Shaping a nanobody against a thioredoxin-like fold

A proline at the start of a helix is the landmark of this site, where the starting nanobody gathered several hydrophobic side chains around its ring. It belongs to the target, a thioredoxin-like fold domain-containing protein, shown here as what may be a single domain.

Target sequence: MKIEILGPGCPNCEKLEEETKKAIEDLELKDIEVTKVDDPAEIAGKGVMNTPALAIDGEVKFSGRGP

Starting nanobody: QVQLVESGGGLVQAGGSLRLSCAASGNIYSIKEMGWYRQTPGSQRELVATIKDINYNGAGNTNYVDSVKGRFTISGDNAKNTVYLQMSSLKPEDTAVYYCNLWDYKDGGYYATLYWGQGTQVTVSS

Backbone model:
């Protein structure tokens, strides 16, 4: 399973990453890779504009606040 | 919403120059970064140049892909919410659709929205 944290490194992007890693540890989940994606071209390729956003195995699960 | 409109593309001979412009309009909160990306058919968009912290002279903290260093210059104009890409010594391999983008930071910088323009074609002939 691959979890991607999408965003330019804003404070909530970093907090989402930290909380995701902690949840994995607390639930004793295995075989999970957590990565950051801050490349605008890659973020756009997933159809995301509002960050922070989270994708699991390439599927966006949520994105930040809209306007 | 925010709209980005690119202009200045066209057909140019190798060794020539073009200047691209990207004007941002709409409900912009705080621009943290603007940039230029390019795309050829069948590929992902790739970085060309970015600029942060644009000053009164239109300079800022810039980053370039190696293939354009020394040939392209990114600059800005905060009064017009506009970024420019001066392209010199153009090569056929610079042929692409050029997109500008903008990171708009919201809620004290805790959220960020990424906007893209519709693109402008640059074609460099031999």

Residues are numbered sequentially along each chain, without an antibody scheme. Nothing here was measured: the structures are predictions, and each effect reflects a computed rating of the modelled interface.

That proline is the target's Pro40. The nanobody met it with Tyr37 and Trp116 from the framework, and Trp103 and Leu114 from CDR3, the third binding loop. CDR3 also ran along the target's Met49, Asn50 and Thr51, pairing backbones with Met49 and Thr51, and reached Pro8, Pro11 and Asn12. Each step made a replacement in the best design so far and was compared with that design.

Step 1. Y110M replaced a CDR3 tyrosine that rested against the target's Pro11 and Asn12. Predicted affinity was higher, and the replacement was carried forward. Met110 kept both contacts and added a hydrogen bond between its backbone and that of Asn12. A flexible, unbranched side chain probably let the two main chains settle closer than a ring did.

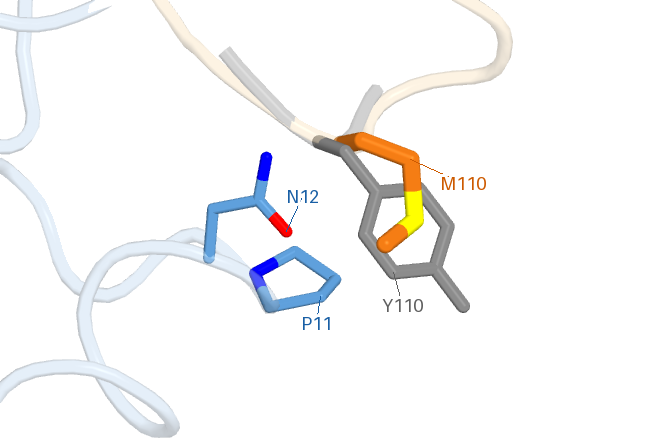
Y110M beside Pro11 and Asn12, with the old side chain in gray, the new one in orange and target residues in blue. Only one of the repeated predictions is pictured each time, with dashes for its possible hydrogen bonds; some don't hold up in repeat predictions, and the text doesn't count them.

Step 2. Y115R put arginine in place of a CDR3 tyrosine lying against the target's Met49. The design ranked about the same, so tyrosine stayed. Arg115 found no lasting partner, and the binder's Trp103 and Tyr105 lost touch with the target's Pro40 and Cys10, respectively. The tyrosine's contact apparently contributed little.

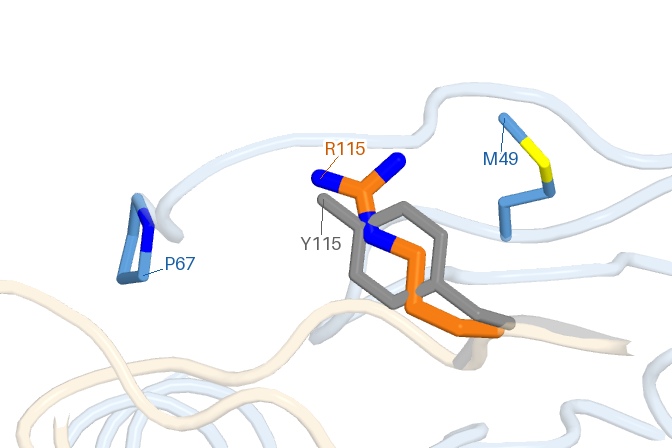
Y115R with the target's Met49 and Pro67.

Step 3. M110H exchanged the methionine that touched the target's Pro11 and Asn12 and paired backbones with Asn12. This design was predicted to bind more weakly. Histidine reached both residues but, like the original tyrosine, lacked the backbone bond, suggesting that rings fit poorly here. Trp103's contact with Pro40 also disappeared, as did a salt bridge from the binder's Asp107 to the target's Arg65.

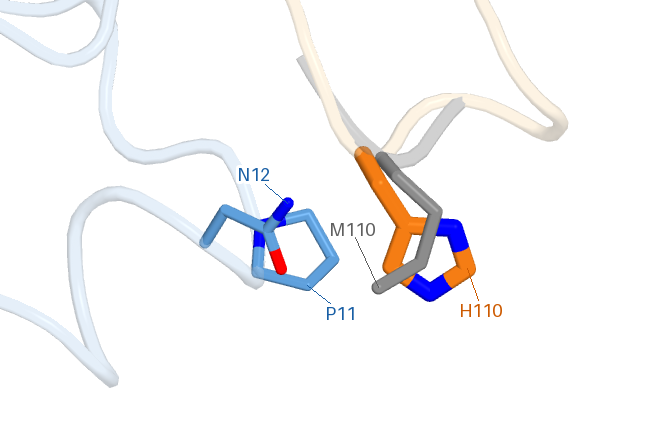
M110H with the target's Pro11 and Asn12.

Step 4. K106M changed a CDR3 lysine that had no persistent contact with the target. The result was a predicted loss. Methionine made no lasting contact either, although the neighboring Asp107 lost its salt bridge to Arg65. Lysine may help shape the loop, but the contacts give no firm explanation.

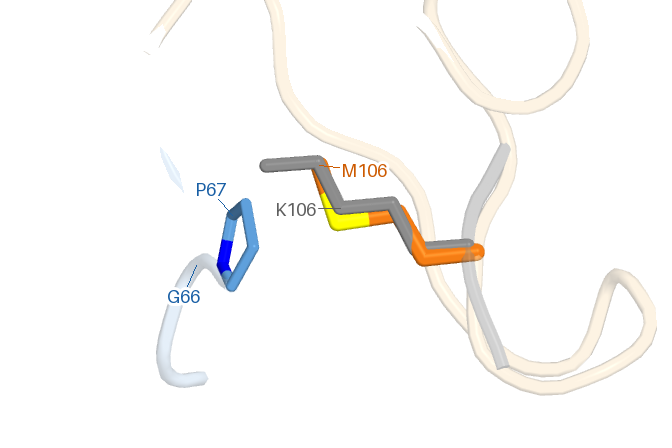
K106M with the target's Gly66 and Pro67.

Step 5. Y111F removed the hydroxyl from a CDR3 tyrosine that, in the best design so far, touched only the target's Arg65. Predicted affinity was essentially unchanged, and tyrosine was retained. Phenylalanine spread across the target's Asn12, Pro52, Gly64, Arg65 and Gly66, while the Asp107 salt bridge was lost. Broader nonpolar contact seemed to bring no net benefit.

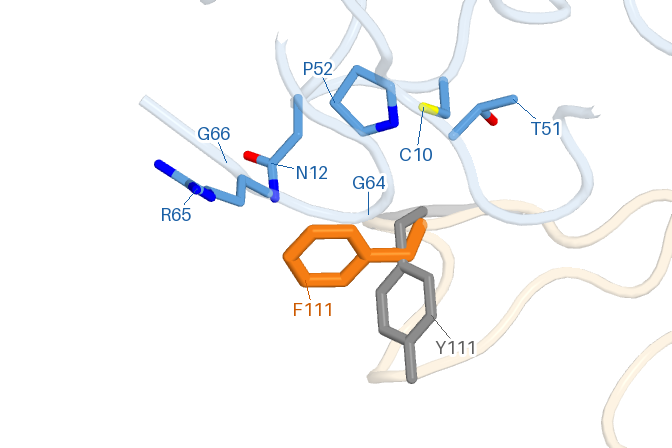
Y111F among target residues including Asn12, Pro52 and Arg65.

Step 6. N101R lengthened a CDR3 asparagine that only grazed the target's Pro40. The design ranked worse. Arginine made fuller contact with the proline, and the binder's Leu114 gained contact with Met49. Placing a charge in such a hydrophobic neighborhood may have cost more than the extra packing returned.

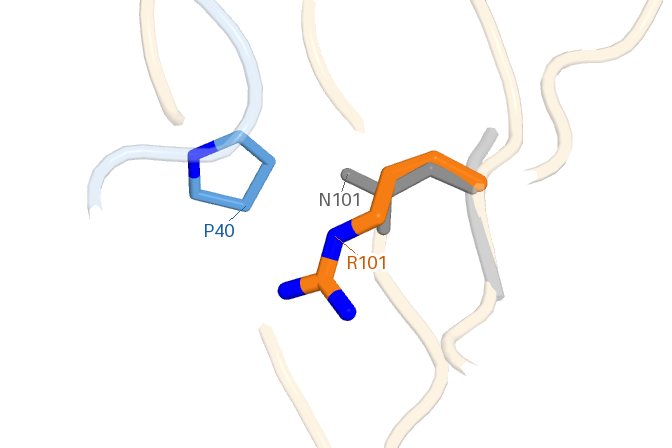
N101R with the target's Pro40.

Step 7. Y105V shortened a CDR3 tyrosine that covered the target's Pro8 and Cys10. The replacement was predicted to destabilize the complex. Valine held neither contact, probably because it was too short. The binder's Lys32 now met Pro8, and Met110 still bonded to Asn12, though no longer backbone to backbone.

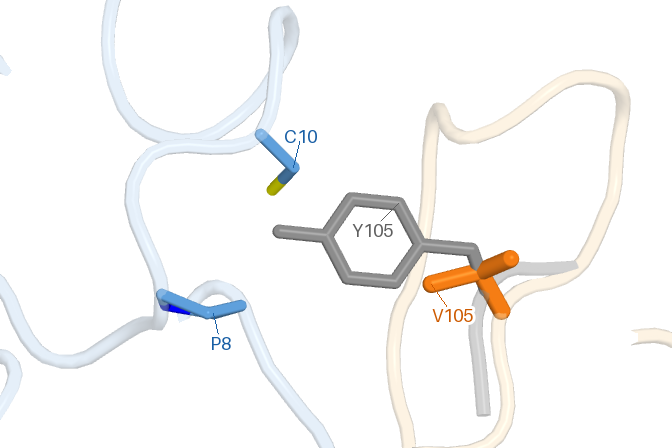
Y105V with the target's Pro8 and Cys10.

Step 8. L114Q introduced a polar amide where CDR3's leucine nestled against the target's Pro40 and Ile43 and paired backbones with Met49. Predicted affinity was lower. Glutamine kept that pairing and hydrogen-bonded to the backbones of Pro40 and Val48, but lost Ile43. Nearby contacts shifted too, with the binder's Thr113 and Tyr115 leaving Met49. The new bonds apparently could not make up for leucine's hydrophobic fit.

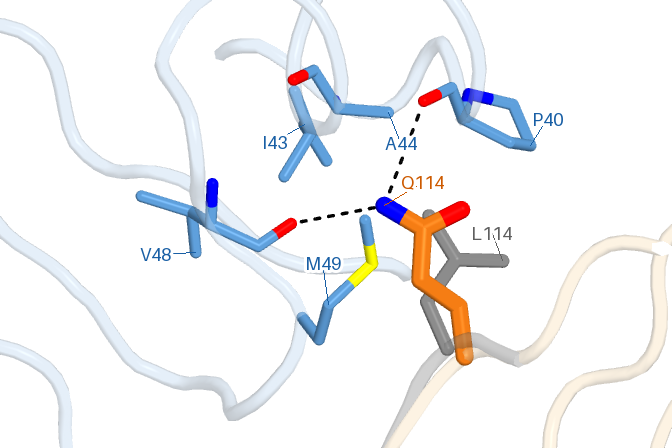
L114Q with the target's Pro40, Ile43, Val48 and Met49.

Step 9. L114R placed a long, charged side chain at the same leucine's position against the target's Pro40 and Ile43. The design ranked far worse. No reliable binding arrangement emerged, so its contacts could not be read. Both the size and the charge of arginine plausibly conflicted with this nonpolar spot.

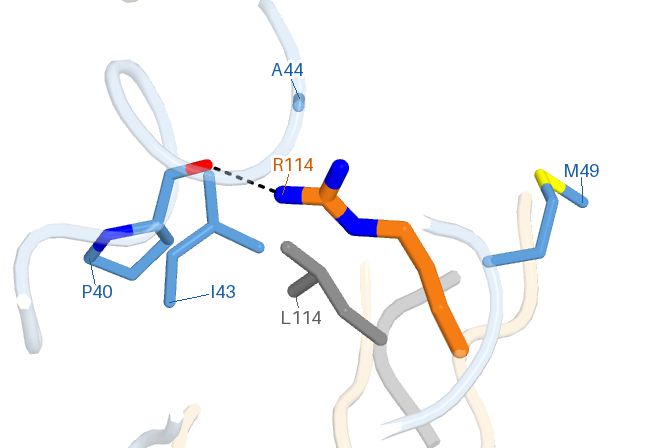
L114R with the target's Pro40, Ile43, Ala44 and Met49.

Step 10. L114Y swapped that leucine, with its hold on the target's Pro40, Ile43 and Met49, for an aromatic residue. A large predicted loss followed. The modelled complex was again too uncertain to interpret, but a broad, rigid ring may simply not fit the space leucine occupied.

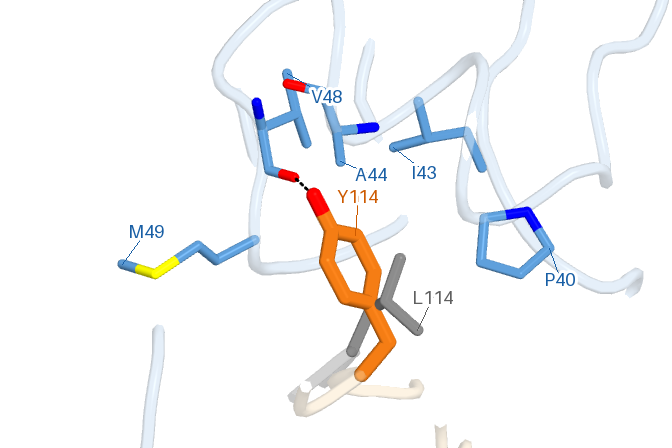
L114Y with the target's Pro40, Ile43, Ala44 and Met49.

Step 11. A112Y enlarged a CDR3 alanine that touched the target's Pro8 and anchored its own backbone to Thr51 through hydrogen bonds. The design was predicted to bind much more weakly. Tyrosine preserved those interactions and reached Cys10, but the binder's Tyr105 lost both Pro8 and Cys10, and Met110 lost its backbone pairing with Asn12. The new ring seems to have crowded out its neighbors.

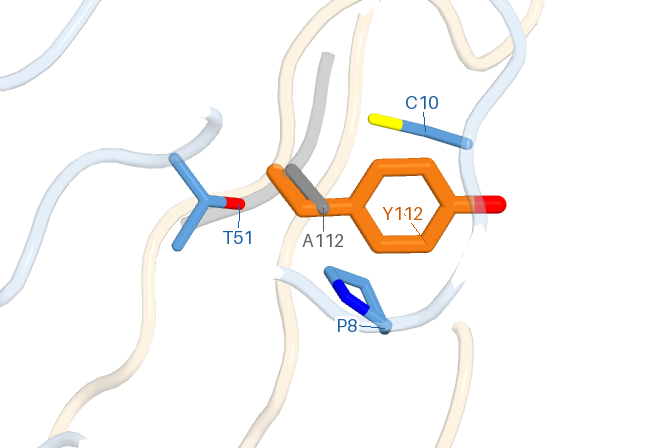
A112Y with the target's Pro8, Cys10 and Thr51.

Step 12. Y105H substituted a smaller, more polar ring for the tyrosine over the target's Pro8 and Cys10. It ranked worse. Histidine merely brushed Pro8, and an added bond from Met110's backbone to Asn12 did not compensate. Together with valine, this suggested that the position needs tyrosine's reach and broad face.

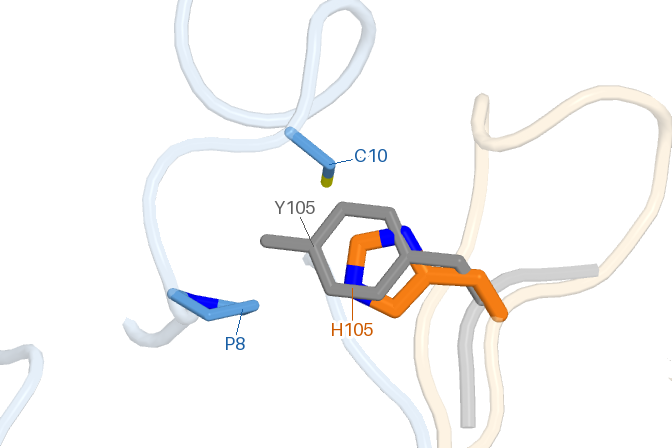
Y105H with the target's Pro8 and Cys10.

Step 13. Y111N put a small amide in place of the tyrosine leaning on the target's Arg65. The replacement was predicted to stabilize the complex and joined Y110M in the best design so far. Asn111 hydrogen-bonded to the target's Asn12 and touched Pro52. That short polar link probably offered something phenylalanine could not. The Asp107 salt bridge vanished here too, so its loss alone was a poor guide to the outcome.

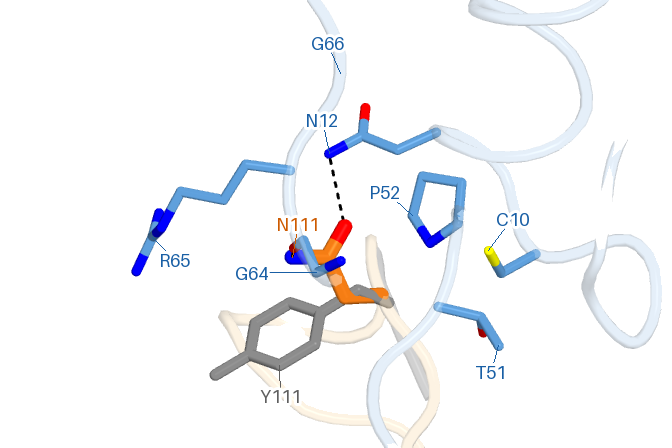
Y111N among target residues including Asn12, Pro52 and Arg65.

Step 14. N101Y brought an aromatic ring to the position where asparagine skimmed the target's Pro40. This gave a predicted gain and was kept. Tyr101 settled against the proline as Trp103 gave up that contact, and the framework's Tyr37 gained a hydrogen bond to the target's Asp39. Arginine had also reached Pro40, so the likely difference was chemistry: an uncharged aromatic face suits a proline ring.

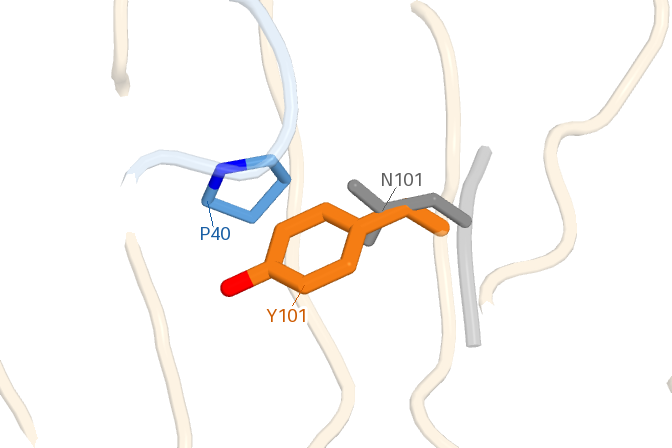
N101Y with the target's Pro40.

Step 15. L114F exchanged the leucine against the target's Pro40 and Ile43 for a fully nonpolar ring. Predicted affinity was far lower. Phenylalanine kept Pro40 and the backbone bond to Met49, but touched Ala44 instead of Ile43. Since tyrosine had also fared badly, the trouble probably lay in the ring's shape rather than in a hydroxyl.

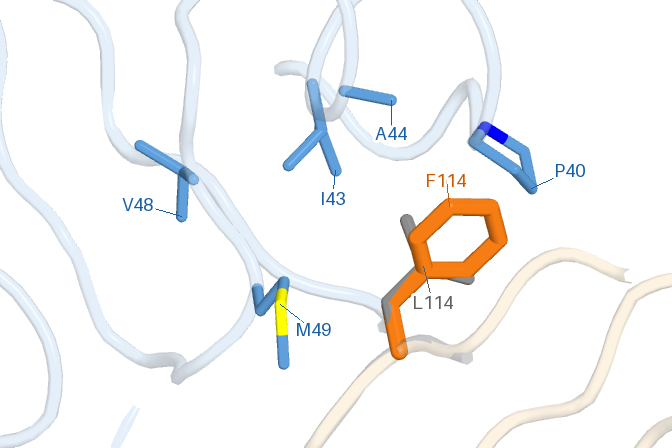
L114F with the target's Pro40, Ile43, Ala44 and Met49.

Step 16. L114M offered a flexible, nonpolar chain in place of that leucine beside the target's Pro40 and Ile43. The ranking hardly moved, and leucine remained. Methionine preserved all of leucine's interactions and added Ala44. It was the only replacement here seen to keep Ile43, consistent with a need for a pliable hydrophobic side chain that can reach that residue.

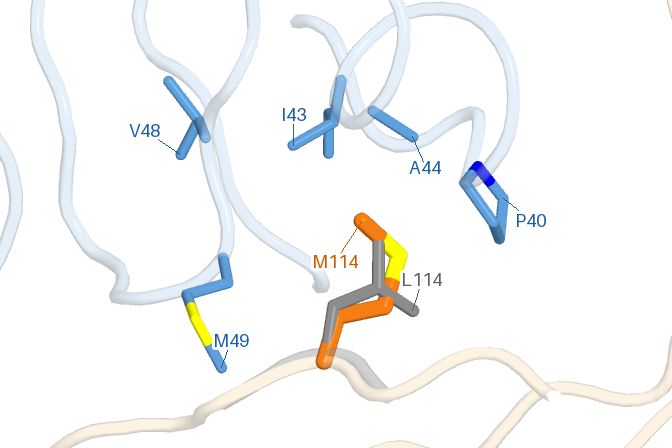
L114M with the target's Pro40, Ile43, Ala44 and Met49.

Step 17. T113I replaced a CDR3 threonine that touched the target's Met49 and hydrogen-bonded to Asn50. There was no clear change in predicted affinity, so threonine stayed. Isoleucine kept Met49 but lost the hydrogen bond, which was either worth little or offset by the larger nonpolar surface.

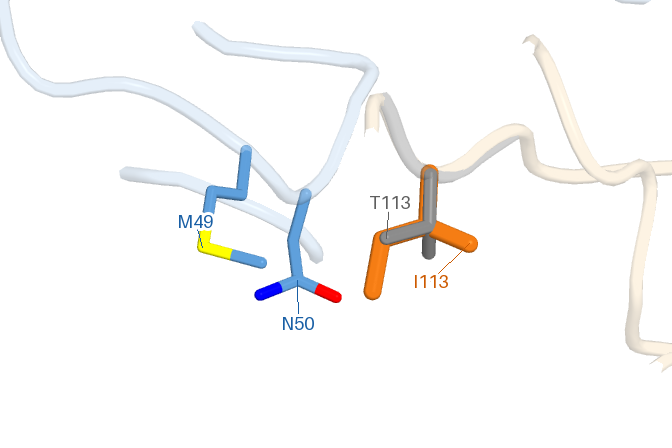
T113I with the target's Met49 and Asn50.

The best design overall was N101Y+Y110M+Y111N. It ranked far better than the starting nanobody, and its interface was predicted with confidence.

Final nanobody: QVQLVESGGGLVQAGGSLRLSCAASGNIYSIKEMGWYRQTPGSQRELVATIKDINYNGAGNTNYVDSVKGRFTISGDNAKNTVYLQMSSLKPEDTAVYYCYLWDYKDGGMNATLYWGQGTQVTVSS

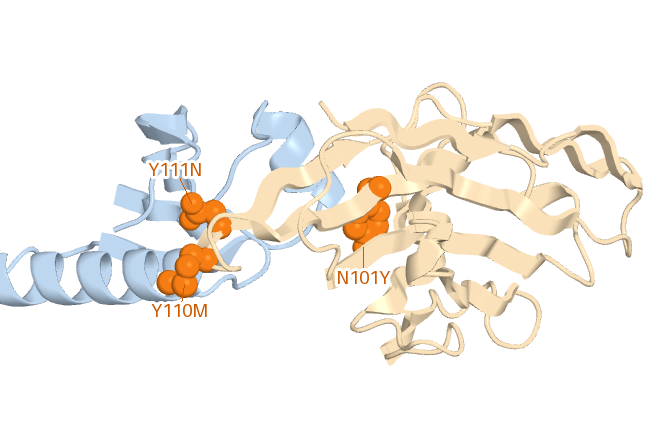
The final complex, with the target in pale blue, the binder in pale orange and the side chains that differ from the start as orange spheres.

The predictions favor a binder whose CDR3 pairs its backbone with the target's Asn12, Met49 and Thr51, with closely fitted side chains on either side. Around the target's Pro40 and Ile43, they favor leucine or methionine at binder position 114 and tyrosine at 101. Tyr37, Trp103 and Trp116 completed that cluster but were never varied. Over the target's Pro8 and Cys10, they favor tyrosine at 105, with a small alanine at 112 leaving it room. Beside the target's Asn12, they favor flexible methionine at 110 and hydrogen-bonding asparagine at 111.

Positions 113 and 115 each tolerated the replacement tried, whereas Lys106 seems worth keeping despite its lack of direct contact. The computed results argue against rings at 110, bulk at 112, smaller side chains at 105, arginine at 101, and aromatic, polar or charged residues at 114. On this target, added contacts were favored only when they appeared to suit the local chemistry and available space.